Student: The chemical problem here seems to be one of mixed company: several tryptophans and other greasy side chains sit exposed, with acidic and basic residues close around them. A binder has to cover the first without stranding the second. The target is an SRPBCC family protein from Agrococcus, perhaps only one domain of it, and the binder is an antibody Fv.
Target sequence: MTQRATVWLTDWQVGDTGLAAAPGIEVEWRLSAPDVWTARLFGDPRSIDFELDTEVDAVPGRAVIVTRGLVEDVECVRVTRSPDGAAVDGSATTERVRSTLEMLEGDVMGYLVRLRVDAMTPDVT
Starting heavy and light chains: VH: EVQLVQSGAEVKKPGASVKVSCKASGYQFLRYNIYWVRQAPGQGLEWIGEINVYFRMTNFNEKFKSRATLTVDTSTSTAYLELSSLRSEDTAVYYCARWDNDNYWGQGTLVTVSS VL: DIQMTQSPSSLSASVGDRVTITCKASQNIEDDLAWFQQKPGKAPKGLIYSADNLESGVPSRFSGSGSGTDFTLTISSLQPEDFATYYCQQYYEPPYTFGQGTKVEIK

Predicted starting complex, target first:
């Protein structure tokens, strides 16, 4: 049975790491559990399986899973902001894009990347 | 070196508001939550709430939700707690802390509420 | 709200003693528990996160154990600088509540 995972990436993570994701590209990413703040962006609970983990140094006790997979789909995520700049709960919308490197208009919060998972290995060191 | 430096002590009357600042340095401000804790004289620690800096979304202890506001200014790497409608029982030392596996705390800000 | 109950509320000990402080949660918090040390007039200092992981720079005489509802902080050989008040805190779900504190005093 083919396993799929939806991965959240913030726009700053993409900018800082230069990680490219586009359909047909194979990736090997360090992933961790999604946090509760990410879930609040979407109206009904969205099945977000992981967040990209860009921590440079290993952190004891943090569960990280090294995941190899094929990118099947990339969506950019935009939110509505209140006058004080806060993302409004449940306001996230998605739009399919060609890659995480596509030049996009507007206020992009991050990306949802769907992977067809080939391997998952816990990072215990 | 991670540092959180808070604004100085405040004396307020009941019904007033106070705004405490917490200037962060030594790390990427957007990557970590800031949470706020207070400690009344001779008492334990009480969590007030937290702000996710990147989303600028907040989460509060319900006790404070109607009176507390958490904000950030990313251009100065500064977090703020504003507490309104002050009462004498709000007299406490107010701390900011960076949310992480390793926790970093500001030095504290004494807020005294008296007539 | 998850209630955190520490035992004992205070204790007297001598340098070199083994000190054990317990913290009970009113519901399962998995291992989402931290321990803090606080000296008079100072901000709290983090010791342990995720129940049993030492924060950077914390002496190895400190250790934590437990999961679920019952947690323990142990100081294997008490030093003069360890006389302080110790707090547990759960961060399983908001509000992130603290225990009432345990004061460790010199005998």
């Amino acid at each position: 049975m083919t396993q799929r995972a939806t991965v959240w990436l913030t726009d700053w993570q993409v900018g800082d790491t230069g990680l490219a994701a586009a359909p047909g590209i194979e990736v090997e990413w360090r992933l961790s559990a999604p946090d509760v703040w990410t879930a609040r962006l979407f109206g009904d609970p969205r099945s977000i399986d992981f967040e990209l983990d860009t921590e440079v140094d290993a952190v004891p006790g943090r569960a990280v899973i090294v995941t190899r997979g094929l990118v099947e789909d990339v969506e950019c995520v935009r939110v509505t902001r209140s006058p004080d700049g806060a993302a409004v709960d449940g306001s996230a919308t998605t739009e399919r894009v060609r890659s995480t490197l596509e030049m996009l208009e507007g206020d992009v919060m991050g990306y949802l990347v769907r992977l067809r998972v080939d391997a998952m290995t816990p990072d215990v060191t | 070196e991670v540092q959180l430096v808070q604004s100085g002590a405040e004396v307020k009357k009941p019904g007033a508001s106070v705004k405490v600042s917490c200037k962060a340095s030594g790390y990427q401000f957007l990557r970590y939550n800031i949470y706020w804790v207070r400690q009344a004289p001779g008492q334990g620690l009480e969590w007030i709430g937290e702000i996710n800096v990147y989303f600028r979304m907040t989460n509060f202890n319900e006790k404070f939700k109607s009176r507390a506001t958490l904000t950030v200014d990313t251009s100065t790497s500064t977090a703020y707690l504003e507490l309104s409608s002050l009462r004498s029982e709000d007299t406490a030392v107010y701390y900011c802390a960076r949310w992480d596996n390793d926790n970093y705390w500001g030095q504290g800000t004494l807020v005294t509420v008296s007539s | 709200d998850i209630q955190m109950t520490q035992s004992p509320s205070s204790l007297s000990a001598s340098v070199g003693d083994r000190v054990t402080i317990t913290c009970k949660a009113s519901q399962n918090i998995e291992d989402d528990l931290a321990w803090f040390q606080q000296k008079p007039g100072k901000a709290p200092k983090g010791l342990i996160y995720s129940a049993d992981n030492l924060e950077s720079g914390v002496p190895s005489r400190f250790s934590g154990s437990g999961s679920g509802t019952d947690f323990t902080l142990t100081i294997s050989s008490l030093q003069p600088e360890d006389f302080a008040t110790y707090y547990c805190q759960q961060y399983y779900e908001p509000p992130y509540t603290f225990g009432q504190g345990t004061k460790v005093e010199i005998k």

Tutor: That is the puzzle. On the target, Trp8, Trp12, Trp37, Leu41 and Met109 make the greasy part; Asp16, Asp35, Glu55, Arg40 and Arg62 supply charge nearby. The starting antibody meets them mostly through its heavy chain. Both the structures and the binding effects we discuss are calculated; nobody has measured them. Residues are numbered straight along each chain, not by an antibody scheme.

Student: Then the starting design is our first parent. Heavy Met57, in CDR-H2, lies against target Trp37, Arg40, Leu41, Ala87 and Asp89. Take heavy M57D. Does this candidate lose affinity for the target?

Tutor: Yes, a large loss of affinity is predicted, so the parent stays. The model can't place Asp57 with any confidence. Probably a short, charged side chain is a poor replacement for methionine beside Trp37 and Leu41.

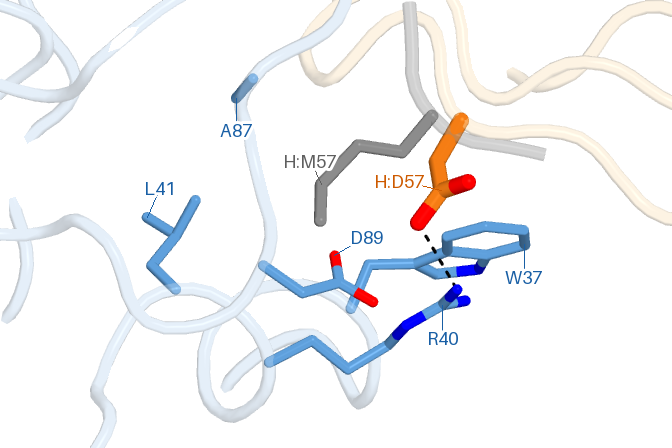
Heavy M57D, with the old side chain in gray, the new one in orange and target residues Trp37, Arg40, Leu41, Ala87 and Asp89 in blue. The close-ups each come from a single predicted structure, whose polar contacts are dashed; the text goes by what most predictions agree on, which may be fewer bonds.

Student: In CDR-H1, heavy Arg31 rests on target Trp12 and forms a salt bridge with Glu55. Does R31G make this binder a better binder?

Tutor: No, a much worse one, by prediction; the parent is kept. Gly31 hardly meets Trp12. Heavy Gln28 and Leu30 move onto that tryptophan, and heavy Asn101 reaches Pro60, without making up the difference. The likely reason is that glycine has no side chain to cover Trp12.

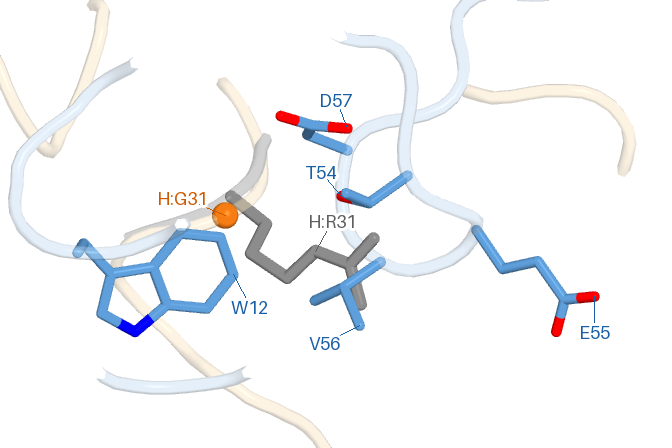
Heavy R31G beside target residues Trp12, Thr54, Glu55, Val56 and Asp57.

Student: Heavy Asn101, in CDR-H3, touches target Val59. How would you classify the effect of N101R on binding: increased, decreased or unchanged?

Tutor: Unchanged, according to the prediction, and the parent remains. Arg101 contacts Pro60 instead of Val59, while heavy Arg31 loses its salt bridge with Glu55. One modest contact seems to replace another.

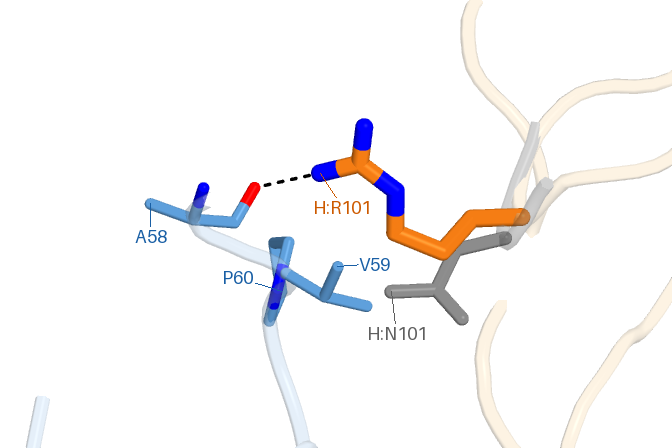
Heavy N101R near target residues Ala58, Val59 and Pro60.

Student: Back in CDR-H2, heavy Phe55 packs against target Trp8, Trp37, Leu41 and Met109, and its backbone pairs with that of Ala87. What consequence does F55Y have for binding?

Tutor: Binding is predicted to become stronger, and this candidate becomes the parent. Tyr55 keeps every one of those contacts and adds a hydrogen bond to Trp8; heavy Leu30 also settles on Trp12. The added hydroxyl probably helps by bringing polarity without giving up the aromatic ring.

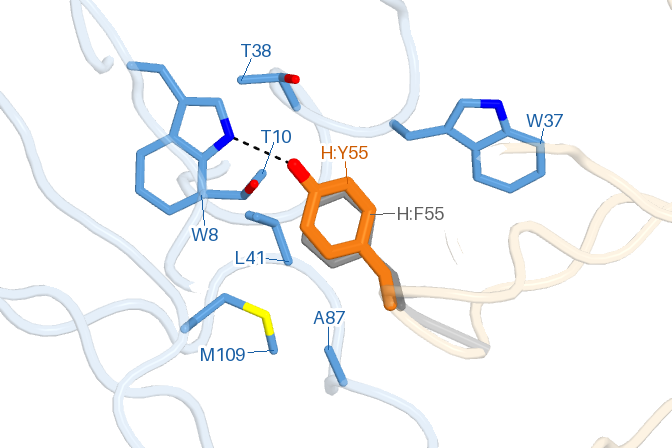
Heavy F55Y among target residues Trp8, Thr10, Trp37, Thr38, Leu41, Ala87 and Met109.

Student: On that new parent, heavy Thr58 in CDR-H2 uses its backbone to hydrogen-bond target Arg40. Does the T58Y candidate lose affinity?

Tutor: No, affinity is predicted to hold, so the parent doesn't change. Tyr58 keeps the backbone bond, which doesn't depend on the side chain; that may be why the swap matters so little. Around it, heavy Asn59 gains a hydrogen bond to Arg40 and heavy Leu30 gives up Trp12.

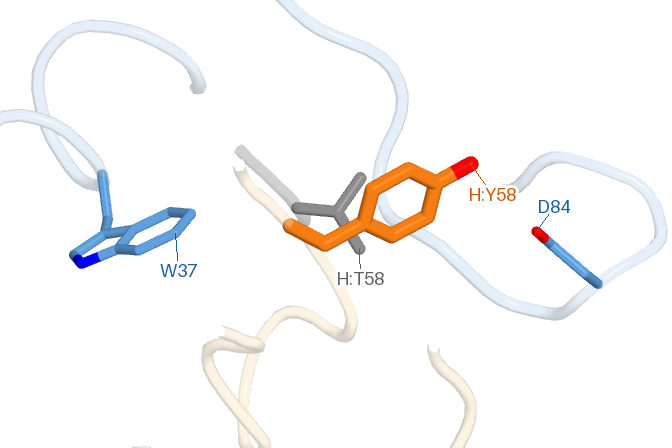
Heavy T58Y with target residues Trp37 and Asp84.

Student: Heavy Arg31 again. In this parent it touches target Trp12 and Glu55 and keeps the salt bridge to Glu55. Does R31T make a better binder?

Tutor: It's predicted to be no different, and the parent stands. Thr31 loses Glu55 but still packs against Trp12. Set beside the glycine result, though that came from an earlier parent, this suggests that covering Trp12 matters more here than the salt bridge.

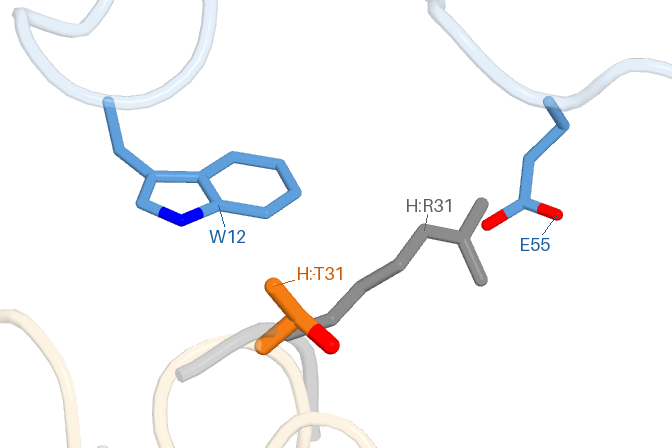
Heavy R31T beside target residues Trp12 and Glu55.

Student: Heavy Asn52, in CDR-H2, sits against target Trp37. Is the effect of N52V an increase, a decrease or no change?

Tutor: Decreased, and by a lot, in the predictions; the parent is retained. Val52 has no reliable placement in the model. Valine lacks asparagine's polar group, which may be the trouble, but the parent's contact with Trp37 doesn't by itself explain so large a drop.

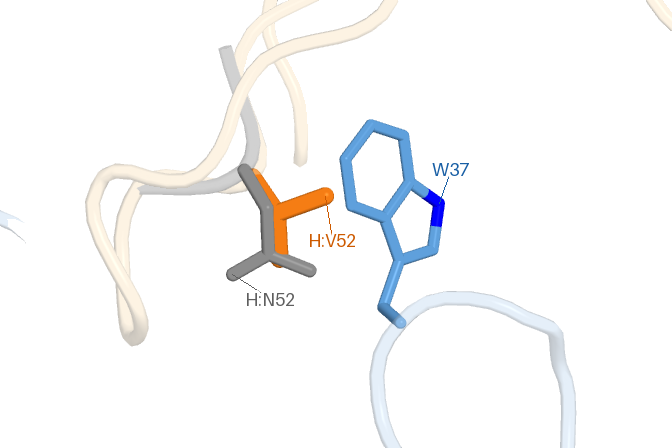
Heavy N52V facing target residue Trp37.

Student: In this parent, heavy Asn101 only grazes target Asp57, Ala58 and Val59. What does N101Q do to binding?

Tutor: Nothing, as far as the predictions show, so we keep the parent. Gln101 makes similarly light contact, now with Pro60 and Gly61. With so little at stake before or after, a flat result is unsurprising.

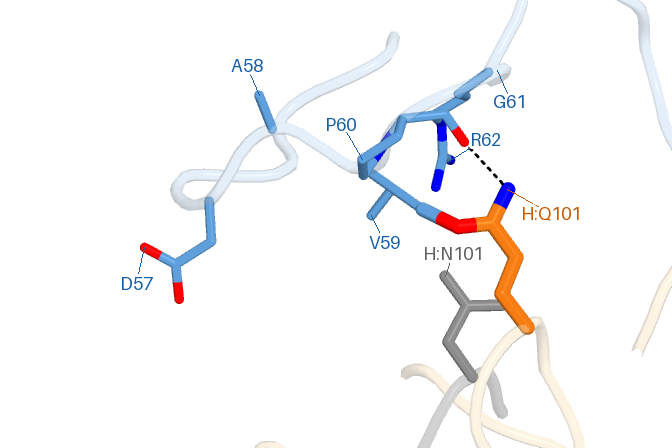
Heavy N101Q near target residues Asp57, Ala58, Val59, Pro60, Gly61 and Arg62.

Student: Now the light chain. Ser50, in CDR-L2, has no lasting contact with the target. Does the light S50T candidate lose affinity?

Tutor: No, predicted affinity is preserved, and the parent is unchanged. Thr50 doesn't make a steady contact either. The extra methyl group is probably too small to reach anything useful.

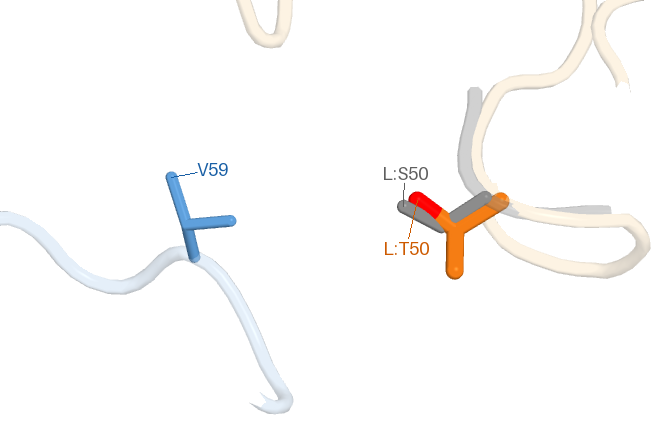
Light S50T, with Val59 as the target residue drawn.

Student: Heavy Gln28, in CDR-H1, makes only slight contact with target Asp16. Would Q28E make this a better binder?

Tutor: Neither better nor worse, the predictions say; the parent carries on. Glu28 has no steady contact at all. A negative charge has little to attract it near Asp16 and Glu55, but there was little contact to lose.

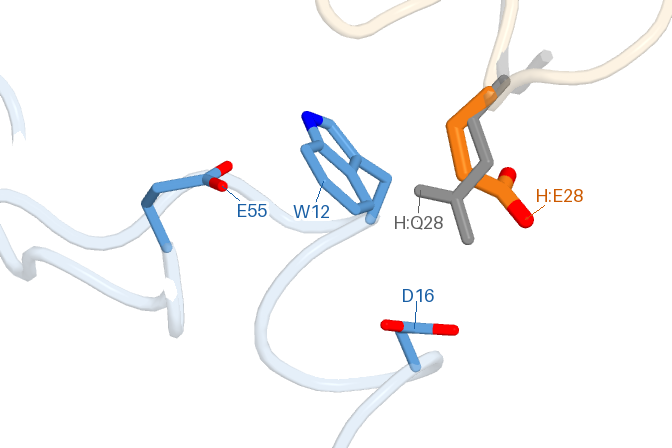
Heavy Q28E near target residues Trp12, Asp16 and Glu55.

Student: Heavy Tyr55 now bonds to target Trp8, packs on Trp8, Trp37, Leu41 and Met109, and pairs by backbone with Ala87. How do you classify Y55N?

Tutor: Decreased, by prediction, so the parent stays. Asn55 retains the backbone pairing and Met109 but loses the rest, and a new hydrogen bond from heavy Asn59 to Arg40 doesn't compensate. Asparagine is probably too small, and not aromatic, for this greasy pocket.

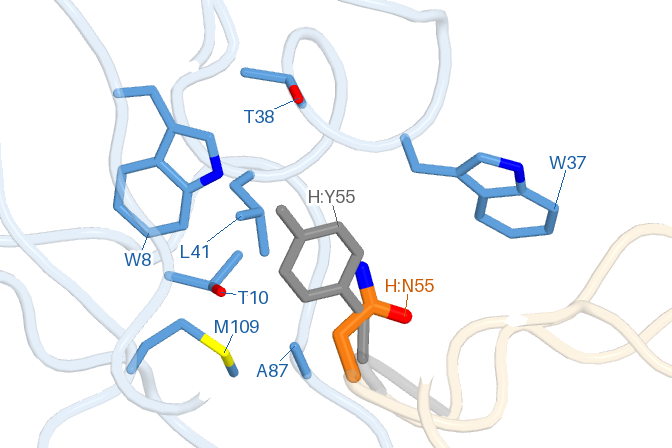
Heavy Y55N among target residues Trp8, Thr10, Trp37, Thr38, Leu41, Ala87 and Met109.

Student: Heavy Glu50, in CDR-H2, packs against target Trp37. What consequence does E50L have?

Tutor: Binding is predicted to weaken, and the parent is kept. Leu50 still packs on Trp37, so the contacts don't explain the loss. All we can say is that a greasy residue isn't automatically welcome beside a tryptophan.

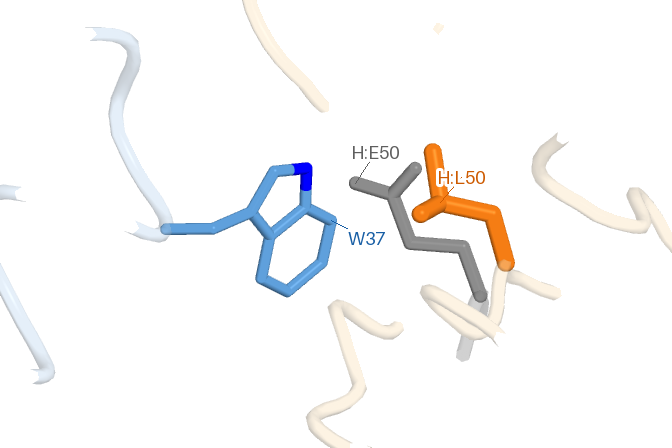
Heavy E50L beside target residue Trp37.

Student: Let me return to heavy Gln28, with its faint touch on target Asp16. Does the Q28R candidate lose affinity?

Tutor: No, it's predicted to gain affinity, and it becomes the parent. Arg28 packs on Trp12, hydrogen-bonds the backbone of Thr54 and forms a salt bridge with Glu55. Heavy Tyr55 also gains contact and a hydrogen bond with Thr38, and heavy Asn59 bonds to Arg40. The likely advantage is a positive charge among acidic residues.

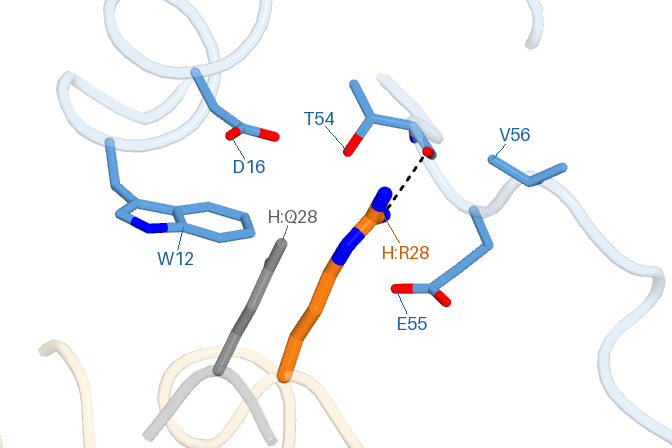
Heavy Q28R near target residues Trp12, Asp16, Thr54, Glu55 and Val56.

Student: In this newer parent, the side chain of heavy Asn101 hydrogen-bonds the backbone of target Pro60. Does N101Y improve the binder?

Tutor: No, predicted binding is about the same, and the parent remains. Tyr101 swaps that hydrogen bond for packing against Val59 and Arg62. The gain in contact and the loss of the bond may roughly cancel.

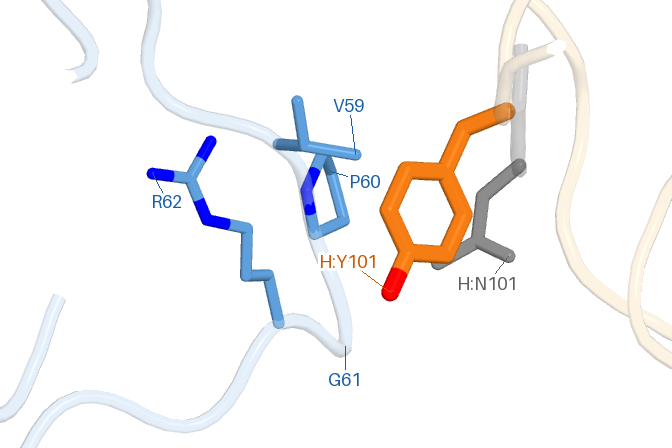
Heavy N101Y with target residues Val59, Pro60, Gly61 and Arg62.

Student: Heavy Asn52 now hydrogen-bonds target Asp35 as well as packing on Trp37. Is N52H an increase, a decrease or no change?

Tutor: Increased, the predictions say, and this is the new parent. His52 keeps both contacts. Elsewhere, heavy Tyr32 gains Val59, while heavy Tyr54 loses a hydrogen bond to the backbone of Asp11. Histidine probably suits the spot by pairing an aromatic ring for Trp37 with polarity for Asp35.

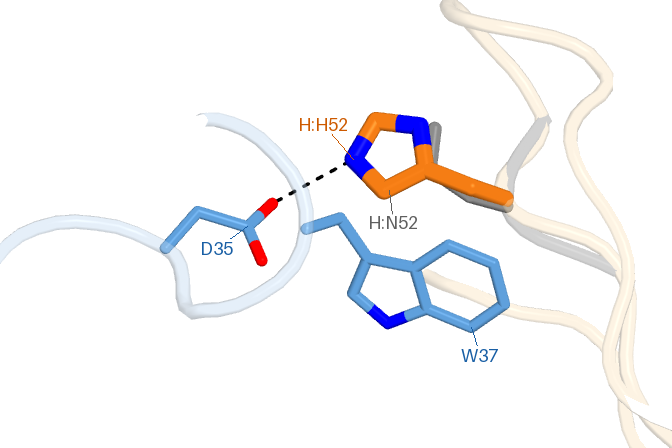
Heavy N52H beside target residues Asp35 and Trp37.

Student: And light Asn53, in CDR-L2, which has no steady target contact? What does light N53Y do to binding?

Tutor: Binding is predicted to be unchanged, so the parent holds. Tyr53 finds no steady contact either; the one gain is heavy Arg31 packing on Glu55. Even a large aromatic side chain seems unable to engage the target from here.

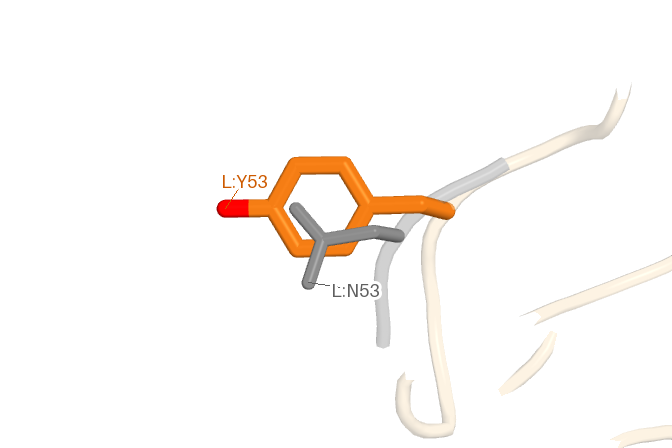
Light N53Y, where no target residue is close enough to be drawn.

Student: So which design is best overall?

Tutor: The one carrying heavy F55Y, Q28R and N52H. It is predicted to bind far better than the start, with a confidently modelled interface. There, Arg28 forms its salt bridge with Asp16 rather than Glu55, so its acidic partner isn't fixed.
Final heavy and light chains: VH: EVQLVQSGAEVKKPGASVKVSCKASGYRFLRYNIYWVRQAPGQGLEWIGEIHVYYRMTNFNEKFKSRATLTVDTSTSTAYLELSSLRSEDTAVYYCARWDNDNYWGQGTLVTVSS VL: DIQMTQSPSSLSASVGDRVTITCKASQNIEDDLAWFQQKPGKAPKGLIYSADNLESGVPSRFSGSGSGTDFTLTISSLQPEDFATYYCQQYYEPPYTFGQGTKVEIK

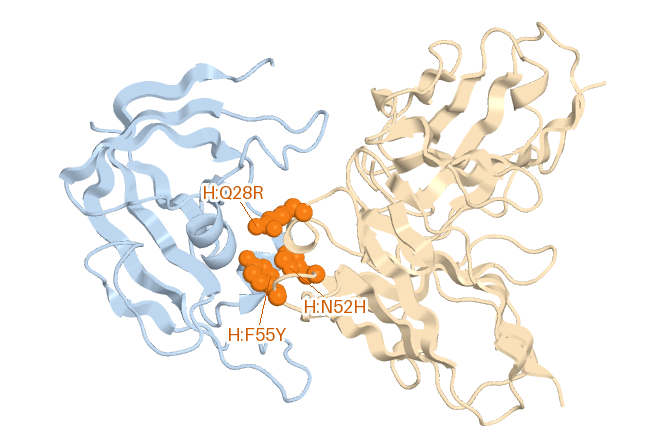
The whole final complex, with the target in pale blue, the binder in pale orange and the side chains that differ from the start as orange spheres.

Student: What, then, does this target want from a binder?

Tutor: The predictions favor a heavy chain whose CDR-H2 fills the greasy surface while staying polar where it must. Position 55 wants a large aromatic with a hydroxyl: tyrosine outranks both phenylalanine and asparagine. Position 57 favors methionine over aspartate. Position 52 wants polarity, best with a ring: histidine outranks asparagine, and valine does badly. Position 50 prefers glutamate to leucine, for reasons the contacts don't reveal.

In CDR-H1, position 28 rewards a positive charge facing the target's acidic residues; glutamate gains nothing there. Position 31 needs some side chain over Trp12: arginine and threonine both serve, glycine doesn't.

Other places are forgiving. Heavy 58 accepts tyrosine, heavy 101 accepts arginine, glutamine or tyrosine, and the light-chain changes at 50 and 53 do nothing noticeable. What to avoid, then, is a charge buried against Trp37 and Leu41, a bare glycine over Trp12, and the assumption that more grease always helps.